# Minibinder design against a bacterial DsrE family protein

Target sequence: MDTDQHFGLQVIICSGRGACERAVAGFGLALAAAASGTKVVILLTMHGAEWAIKTNGNQVDVPGFSSIAEYIDLIQNHGGRIELCATCLENACMLQGVGDGKRELRDGIHQVGLTNAATRTEHVPTVTF

Starting minibinder: SSEKEREIILRLLKGFGELAKEELPELAKSKEQKELISSAASQFLSVANDSDAPEEDLKKAMRVLARFYASMARDGDDEEFEEFAEEALS

Co-folded model of the target and the binder:
Amino acid sequence: MDTDQHFGLQVIICSGRGACERAVAGFGLALAAAASGTKVVILLTMHGAEWAIKTNGNQVDVPGFSSIAEYIDLIQNHGGRIELCATCLENACMLQGVGDGKRELRDGIHQVGLTNAATRTEHVPTVTF
Amino acid sequence: SSEKEREIILRLLKGFGELAKEELPELAKSKEQKELISSAASQFLSVANDSDAPEEDLKKAMRVLARFYASMARDGDDEEFEEFAEEALS
């Protein structure tokens, strides 16, 4: 058995600003797990990469819930890891109409390749939103 | 945790408790699963509506919530579902 840190839950978020309810459900689950002591990793991919951009998710998108920015902050404060598919970020930035690609990422986001997620799903319970 | 963090957590439990009560039973694969979802939702809401709930009760509710939704999202087996239900009802 590998002695490296083992995550207890991987949450893949594919849903962006066009599907806020699913995205909030994913971040909420990740916070519930992290706050209760589970080691959580979030992978932002597809339209979910939009949440890695610092100016997104700072308002309440779903009534009755908190903002995605607040969930991200608390997840990270509980030791949760947030990963970002680098290819998906580039596409999301271009879809937002900014030609120079200078959008600022949130603090503490780790850019990774998709191979990372494929390897992890063999050993870590994974849910997709 | 800070007063702000506690407020965010209580709001989350309340939101998911309402979701579990209203929407998730329709996704259940069996009558037994549906009944367990309803029982868990009642426990989530009980904790979420008690602003004076002890920190240990909050942690238990968050753990049960996390395992409950993870099991549902994975199309998981009934054993994982029963484990979550036992924690919620104990």

All structures and binding outcomes here are computed, and none is an experimental measurement.

## Binder positions 11, 19 and 62

Design 1 is R11K, and its predicted binding ties with that of the starting design. Lysine in helix 1 keeps the arginine's contacts with target Gly64 and Phe65 but loses the hydrogen bond to Ser66. New contacts elsewhere, including binder Phe81 against target Val127, may compensate. The start remains the working design.

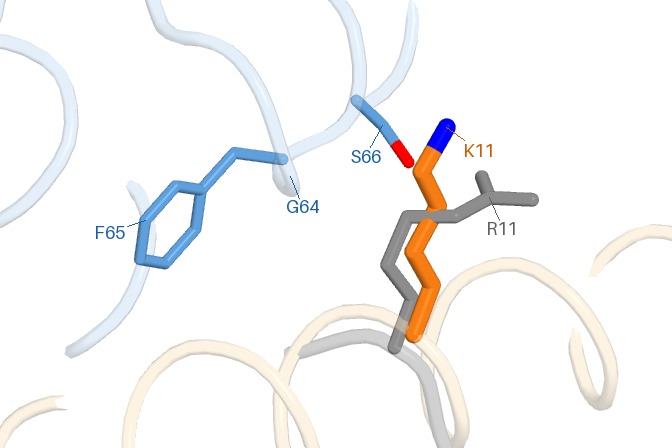
R11K near target Gly64, Phe65 and Ser66, with the old side chain in gray, the new one in orange and target residues in blue. Only one of the repeated predictions is pictured each time, with dashes for its possible hydrogen bonds; some don't hold up in repeat predictions, and the text doesn't count them.

Design 2 combines R11I and M62Y, a large predicted setback. Arg11 lies along the target's Gly64–Ser66 loop, and Met62, in helix 3, rests on target Ala32. The variant has no reliable pose. Isoleucine may lack the reach or tyrosine may be too bulky, but their effects cannot be separated.

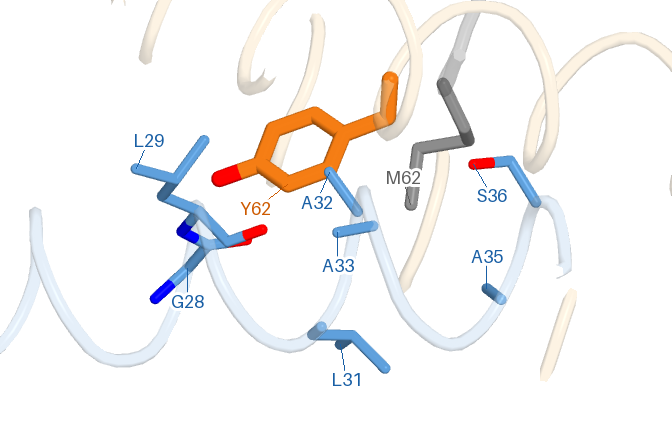
M62Y laid onto the earlier design's pose, near target Leu31, Ala32, Ala35 and Ser36.

Design 3 pairs L19E with M62Q, and predicted binding deteriorates sharply. Leu19 only grazes target Phe65, while Met62 covers Ala32, and the variant cannot be placed with confidence. Both mutations put polar groups beside nonpolar surface, so either could be responsible.

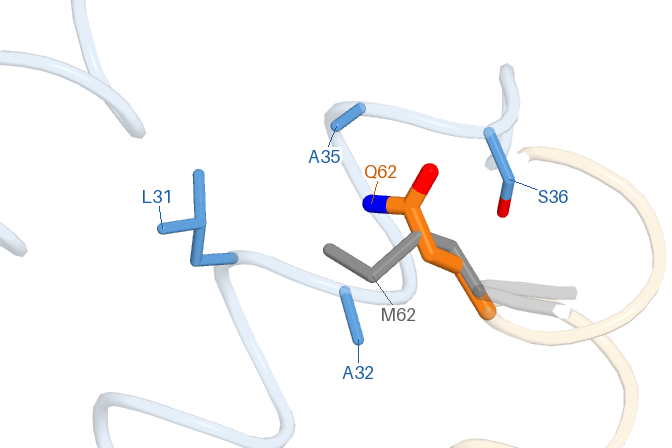
M62Q near target Leu31, Ala32, Ala35 and Ser36.

## The patch around target Phe65 and Tyr71

Design 4, with L12A, is predicted to underperform the working design by a wide margin. Leu12 in helix 1 sits against target Gly28, Leu31, Phe65 and Tyr71. With alanine there is no dependable pose, probably because a methyl group cannot fill this hydrophobic site.

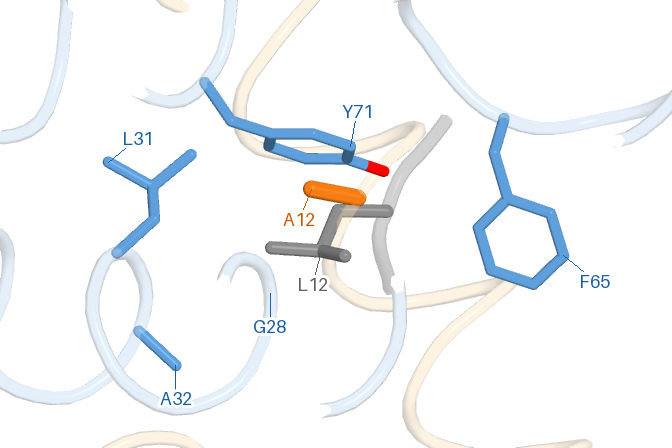
L12A among target Gly28, Leu31, Phe65 and Tyr71.

Design 5, L12Q, is expected to strongly disfavor complex formation. Glutamine is near leucine in size, yet no convincing pose emerges. Burying a polar amide is costly, which suggests that the site needs nonpolar character as well as volume.

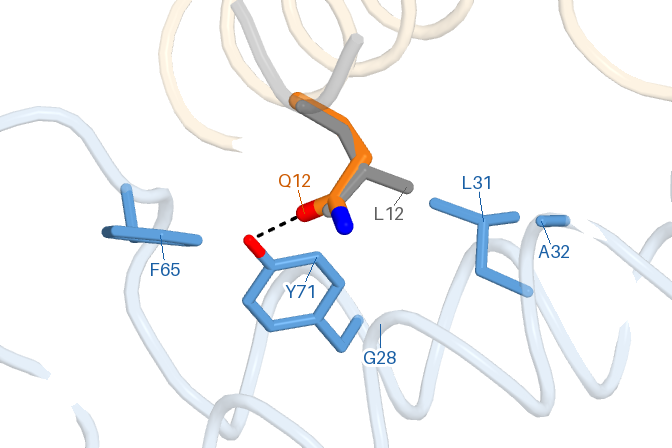
L12Q among target Gly28, Leu31, Phe65 and Tyr71.

Design 6 sets L12T and M62L against the working design, and the predicted advantage goes to the working design. Thr12 touches and hydrogen bonds to target Tyr71 but gives up Gly28, Leu31 and Phe65. Leu62 keeps the methionine's contact with target Ala32, while binder Leu65 loses its own. The new hydrogen bond seems not to repay the lost packing, although neither mutation is tested alone.

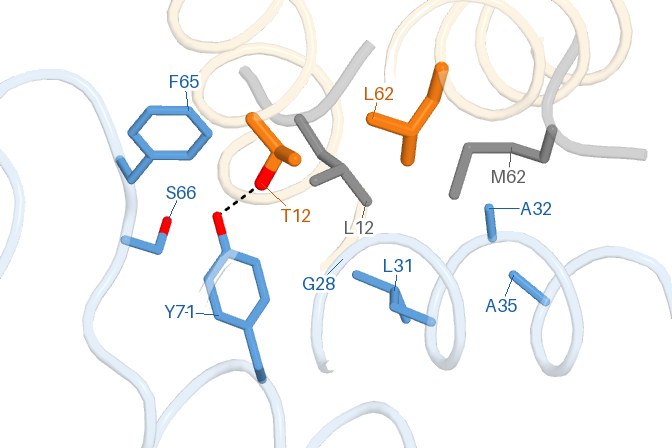
L12T and M62L near target Gly28, Leu31, Ala32, Ala35, Phe65 and Tyr71.

## The target helices bearing Ala32 and Glu70

Design 7 combines K4R and M62L, and is a predicted improvement. In helix 1, Lys4 hardly reaches target Glu70, whereas the longer Arg4 forms a salt bridge with it. Leu62 keeps target Ala32 and adds Ala35, small nonpolar residues that suit a branched aliphatic partner. Binder Glu5 also gains packing against target His78. Either mutation could supply the gain, but leucine is evidently acceptable at 62, which points to L12T as the problem in design 6. Both mutations are carried forward in the new working design.

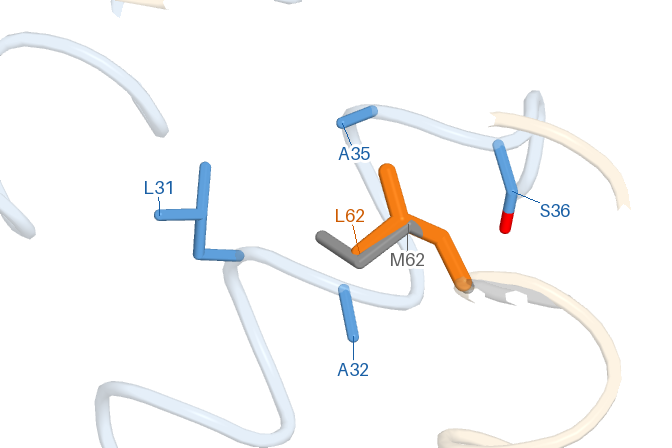
M62L near target Leu31, Ala32, Ala35 and Ser36.

Design 8 is A70V, and predicted binding holds steady. Ala70 in helix 3 touches target Leu29, while valine touches target Leu9 instead, and binder Ile8 picks up target Ser66. Trading one nonpolar contact for another appears to be an even exchange. The working design keeps alanine.

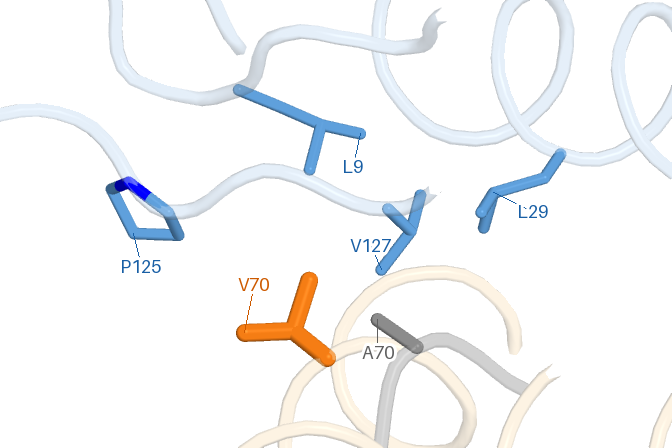
A70V near target Leu9, Leu29, Pro125 and Val127.

Design 9, with F16D and A66L, falls far short of the working design in predicted binding. Phe16 in helix 1 covers target Ala25, Gly28 and Phe65, and Ala66 in helix 3 fits against target Ala32 and Ala33. The variant yields no trustworthy pose. Aspartate brings charge to a hydrophobic patch and leucine may crowd a close helix contact, so both are plausible causes.

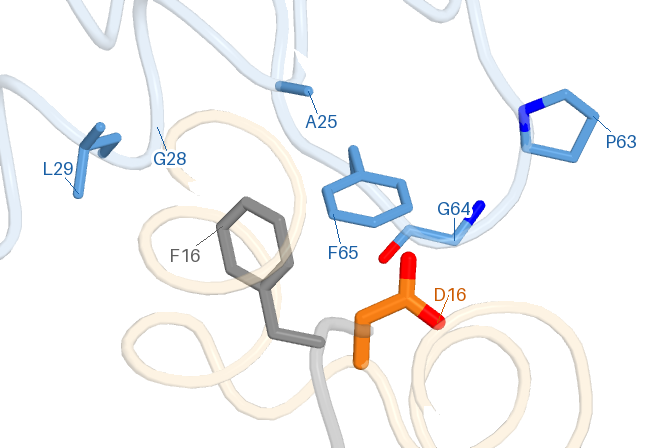
F16D laid onto the earlier design's pose, near target Ala25, Gly28, Leu29 and Phe65.

Design 10, E5L, is predicted to weigh heavily against complex formation. Glu5 in helix 1 lies against target Leu74 and His78 and hydrogen bonds to the histidine. Leucine cannot make that bond, and the pose becomes uncertain. The polar contact may help fix this end of the helix in place.

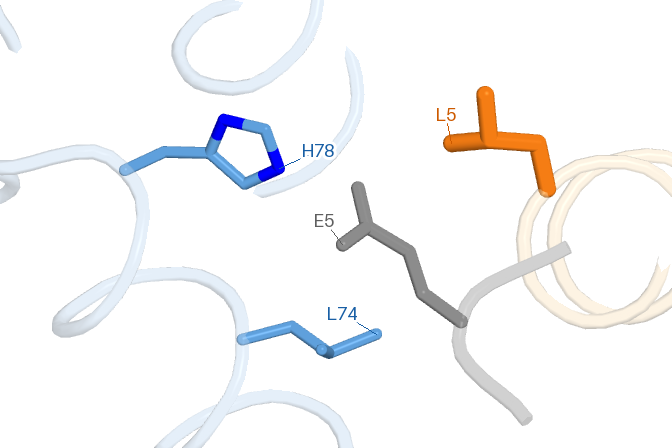
E5L laid onto the earlier design's pose, beside target Leu74 and His78.

## Binder helix 3 and the helix 1 face beside it

Design 11 is Y69I, and the predicted advantage goes to the variant by a large margin. In the working design, Tyr69 contacts target Ala25 and Phe129. Isoleucine keeps Phe129 and exchanges Ala25 for Leu29, while binder Phe16 loses target Gly28. A compact aliphatic side chain may fit between the leucine and phenylalanine better than a long phenolic one, though the contacts alone do not explain so large a gain. Y69I joins the working design.

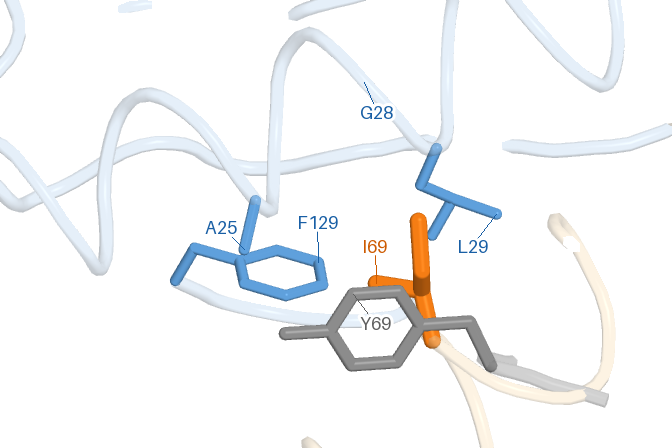
Y69I near target Ala25, Gly28, Leu29 and Phe129.

Design 12 pairs R63H with L65V, a major predicted setback. Arg63 rests on target Ser36 and Leu65 on target Ala32, and each shorter replacement only brushes its partner. Binder Phe16 gains target Gly28 and Leu29, and binder Ala73 gains target Val127, but these apparently cannot offset the looser fit along helix 3.

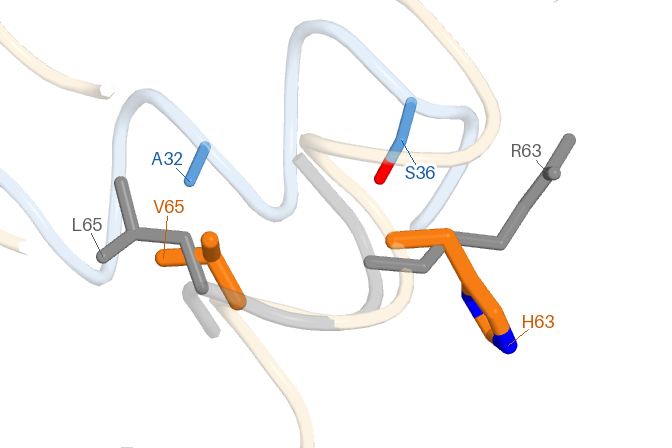
R63H and L65V beside target Ala32 and Ser36.

Design 13 combines R11K and L12K, and modelled binding deteriorates severely. At this stage Arg11 contacts target Gly64 and Phe65, and Leu12 contacts Gly28, Phe65 and Tyr71. No reliable pose is found for the variant. R11K alone is neutral in design 1, so the likelier cause is a charge in the hydrophobic site at position 12.

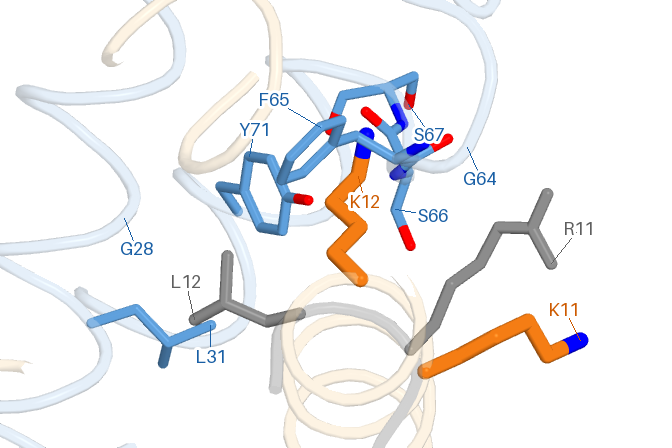
L12K and R11K laid onto the earlier design's pose, near target Gly28, Leu31, Gly64, Phe65 and Tyr71.

Design 14, with E5G and L62Y, is predicted to bind much more weakly than the working design. Gly5 loses target His78, hydrogen bond included, and scarcely meets Leu74. Tyr62 keeps target Ala32 and Ala35 and adds Ser36, and binder Ile9 gains target Leu31 and Leu74. Losing the histidine bond would fit design 10, and glycine also tends to destabilize helices. Tyrosine cannot be cleared, however, since it also appears in design 2.

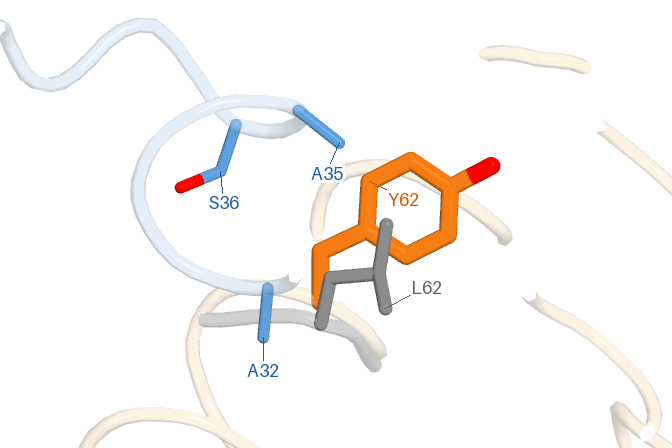
L62Y beside target Ala32, Ala35 and Ser36.

## Binder loop position 75 and the two contact helices

Design 15, D75G, likely leaves complex formation unaffected, according to the prediction. Neither aspartate nor glycine at this loop position makes lasting contact with the target. Neighboring binder Arg74 gains a hydrogen bond to the backbone of target Thr126, with no evident benefit. The working design keeps Asp75.

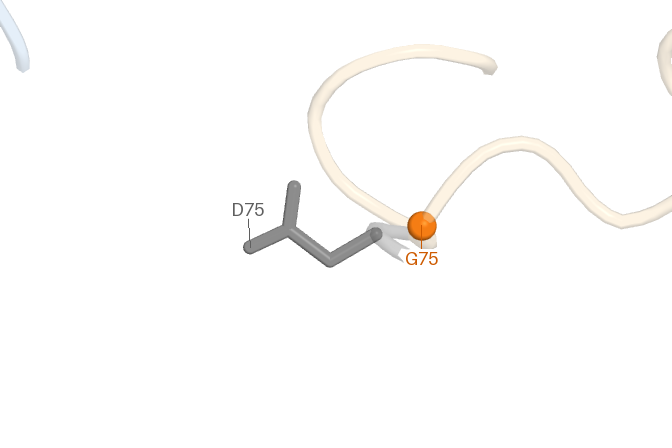
D75G, with no target residue close enough to be drawn.

Design 16 sets R11T and F16M against the working design, which has a large predicted advantage. Thr11 keeps target Phe65 but no longer reaches Gly64. Met16 touches target Ala25 and Phe65, as phenylalanine does. These modest contact changes do not account for the size of the loss. Shorter reach at 11 and the missing aromatic ring at 16 may both contribute.

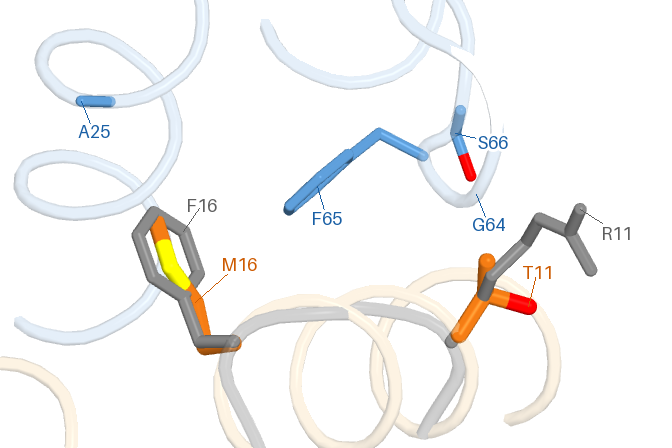
R11T and F16M near target Ala25, Gly64, Phe65 and Ser66.

Design 17 is L65V alone, a predicted setback. Leu65 reaches target Ala32, while valine has no stable target contact and is also less suited to a helix. Binder Phe16 gains target Gly28 and binder Ala73 gains target Val127, seemingly without making up the difference. The loss is smaller than in design 12, suggesting that R63H adds a cost of its own there.

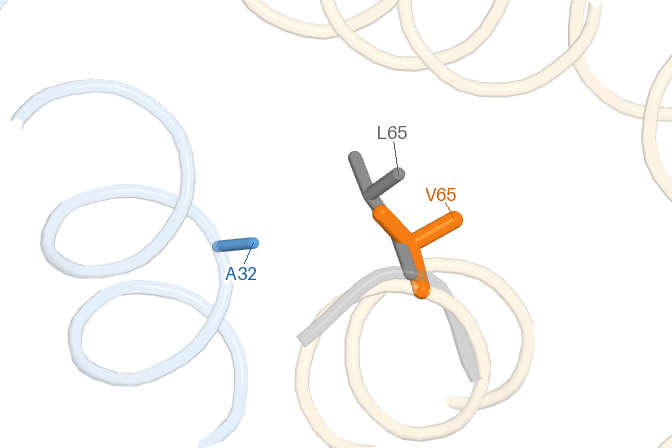
L65V beside target Ala32.

## The complex and the target's preferences

The best design overall is design 11, which carries K4R, M62L and Y69I. It is predicted to bind far better than the start, and its interface is modelled with confidence.

Final sequence: SSEREREIILRLLKGFGELAKEELPELAKSKEQKELISSAASQFLSVANDSDAPEEDLKKALRVLARFIASMARDGDDEEFEEFAEEALS

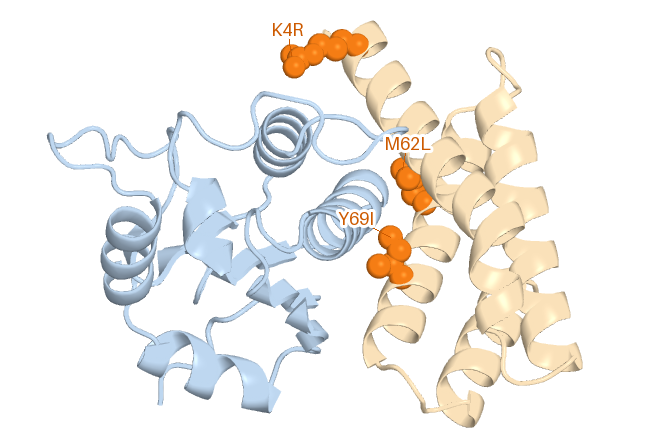
The whole final complex, with the target in pale blue, the binder in pale orange and the side chains that differ from the start as orange spheres.

The predictions favor a hydrophobic face built from binder helices 1 and 3. On helix 1, position 12 needs a sizable nonpolar side chain such as leucine against target Gly28, Phe65 and Tyr71. Phe16 covers target Ala25 and Phe65, and Ile8 lies against target Glu70, Tyr71 and Leu74. Both are worth retaining, although Phe16 is only changed alongside other mutations and Ile8 is never varied.

On helix 3, the clearest predicted gain comes from isoleucine in place of tyrosine at 69, against target Leu29 and Phe129. The surface around target Ala32 appears to suit leucines at 62 and 65 and a small alanine at 66. Position 70 accepts alanine or valine.

Around this core, the predictions favor long polar side chains: Glu5 bonded to target His78, Arg4 paired with target Glu70, arginine or lysine at 11 along the target's Gly64–Phe65 loop, and Arg63 on target Ser36. They argue against small, polar or charged residues at 12, shortening Leu65, and giving up the hydrogen bond from Glu5. On evidence from paired mutations only, they also discourage charge at 16, tyrosine or glutamine at 62, extra bulk at 66, and short side chains at 11 or 63.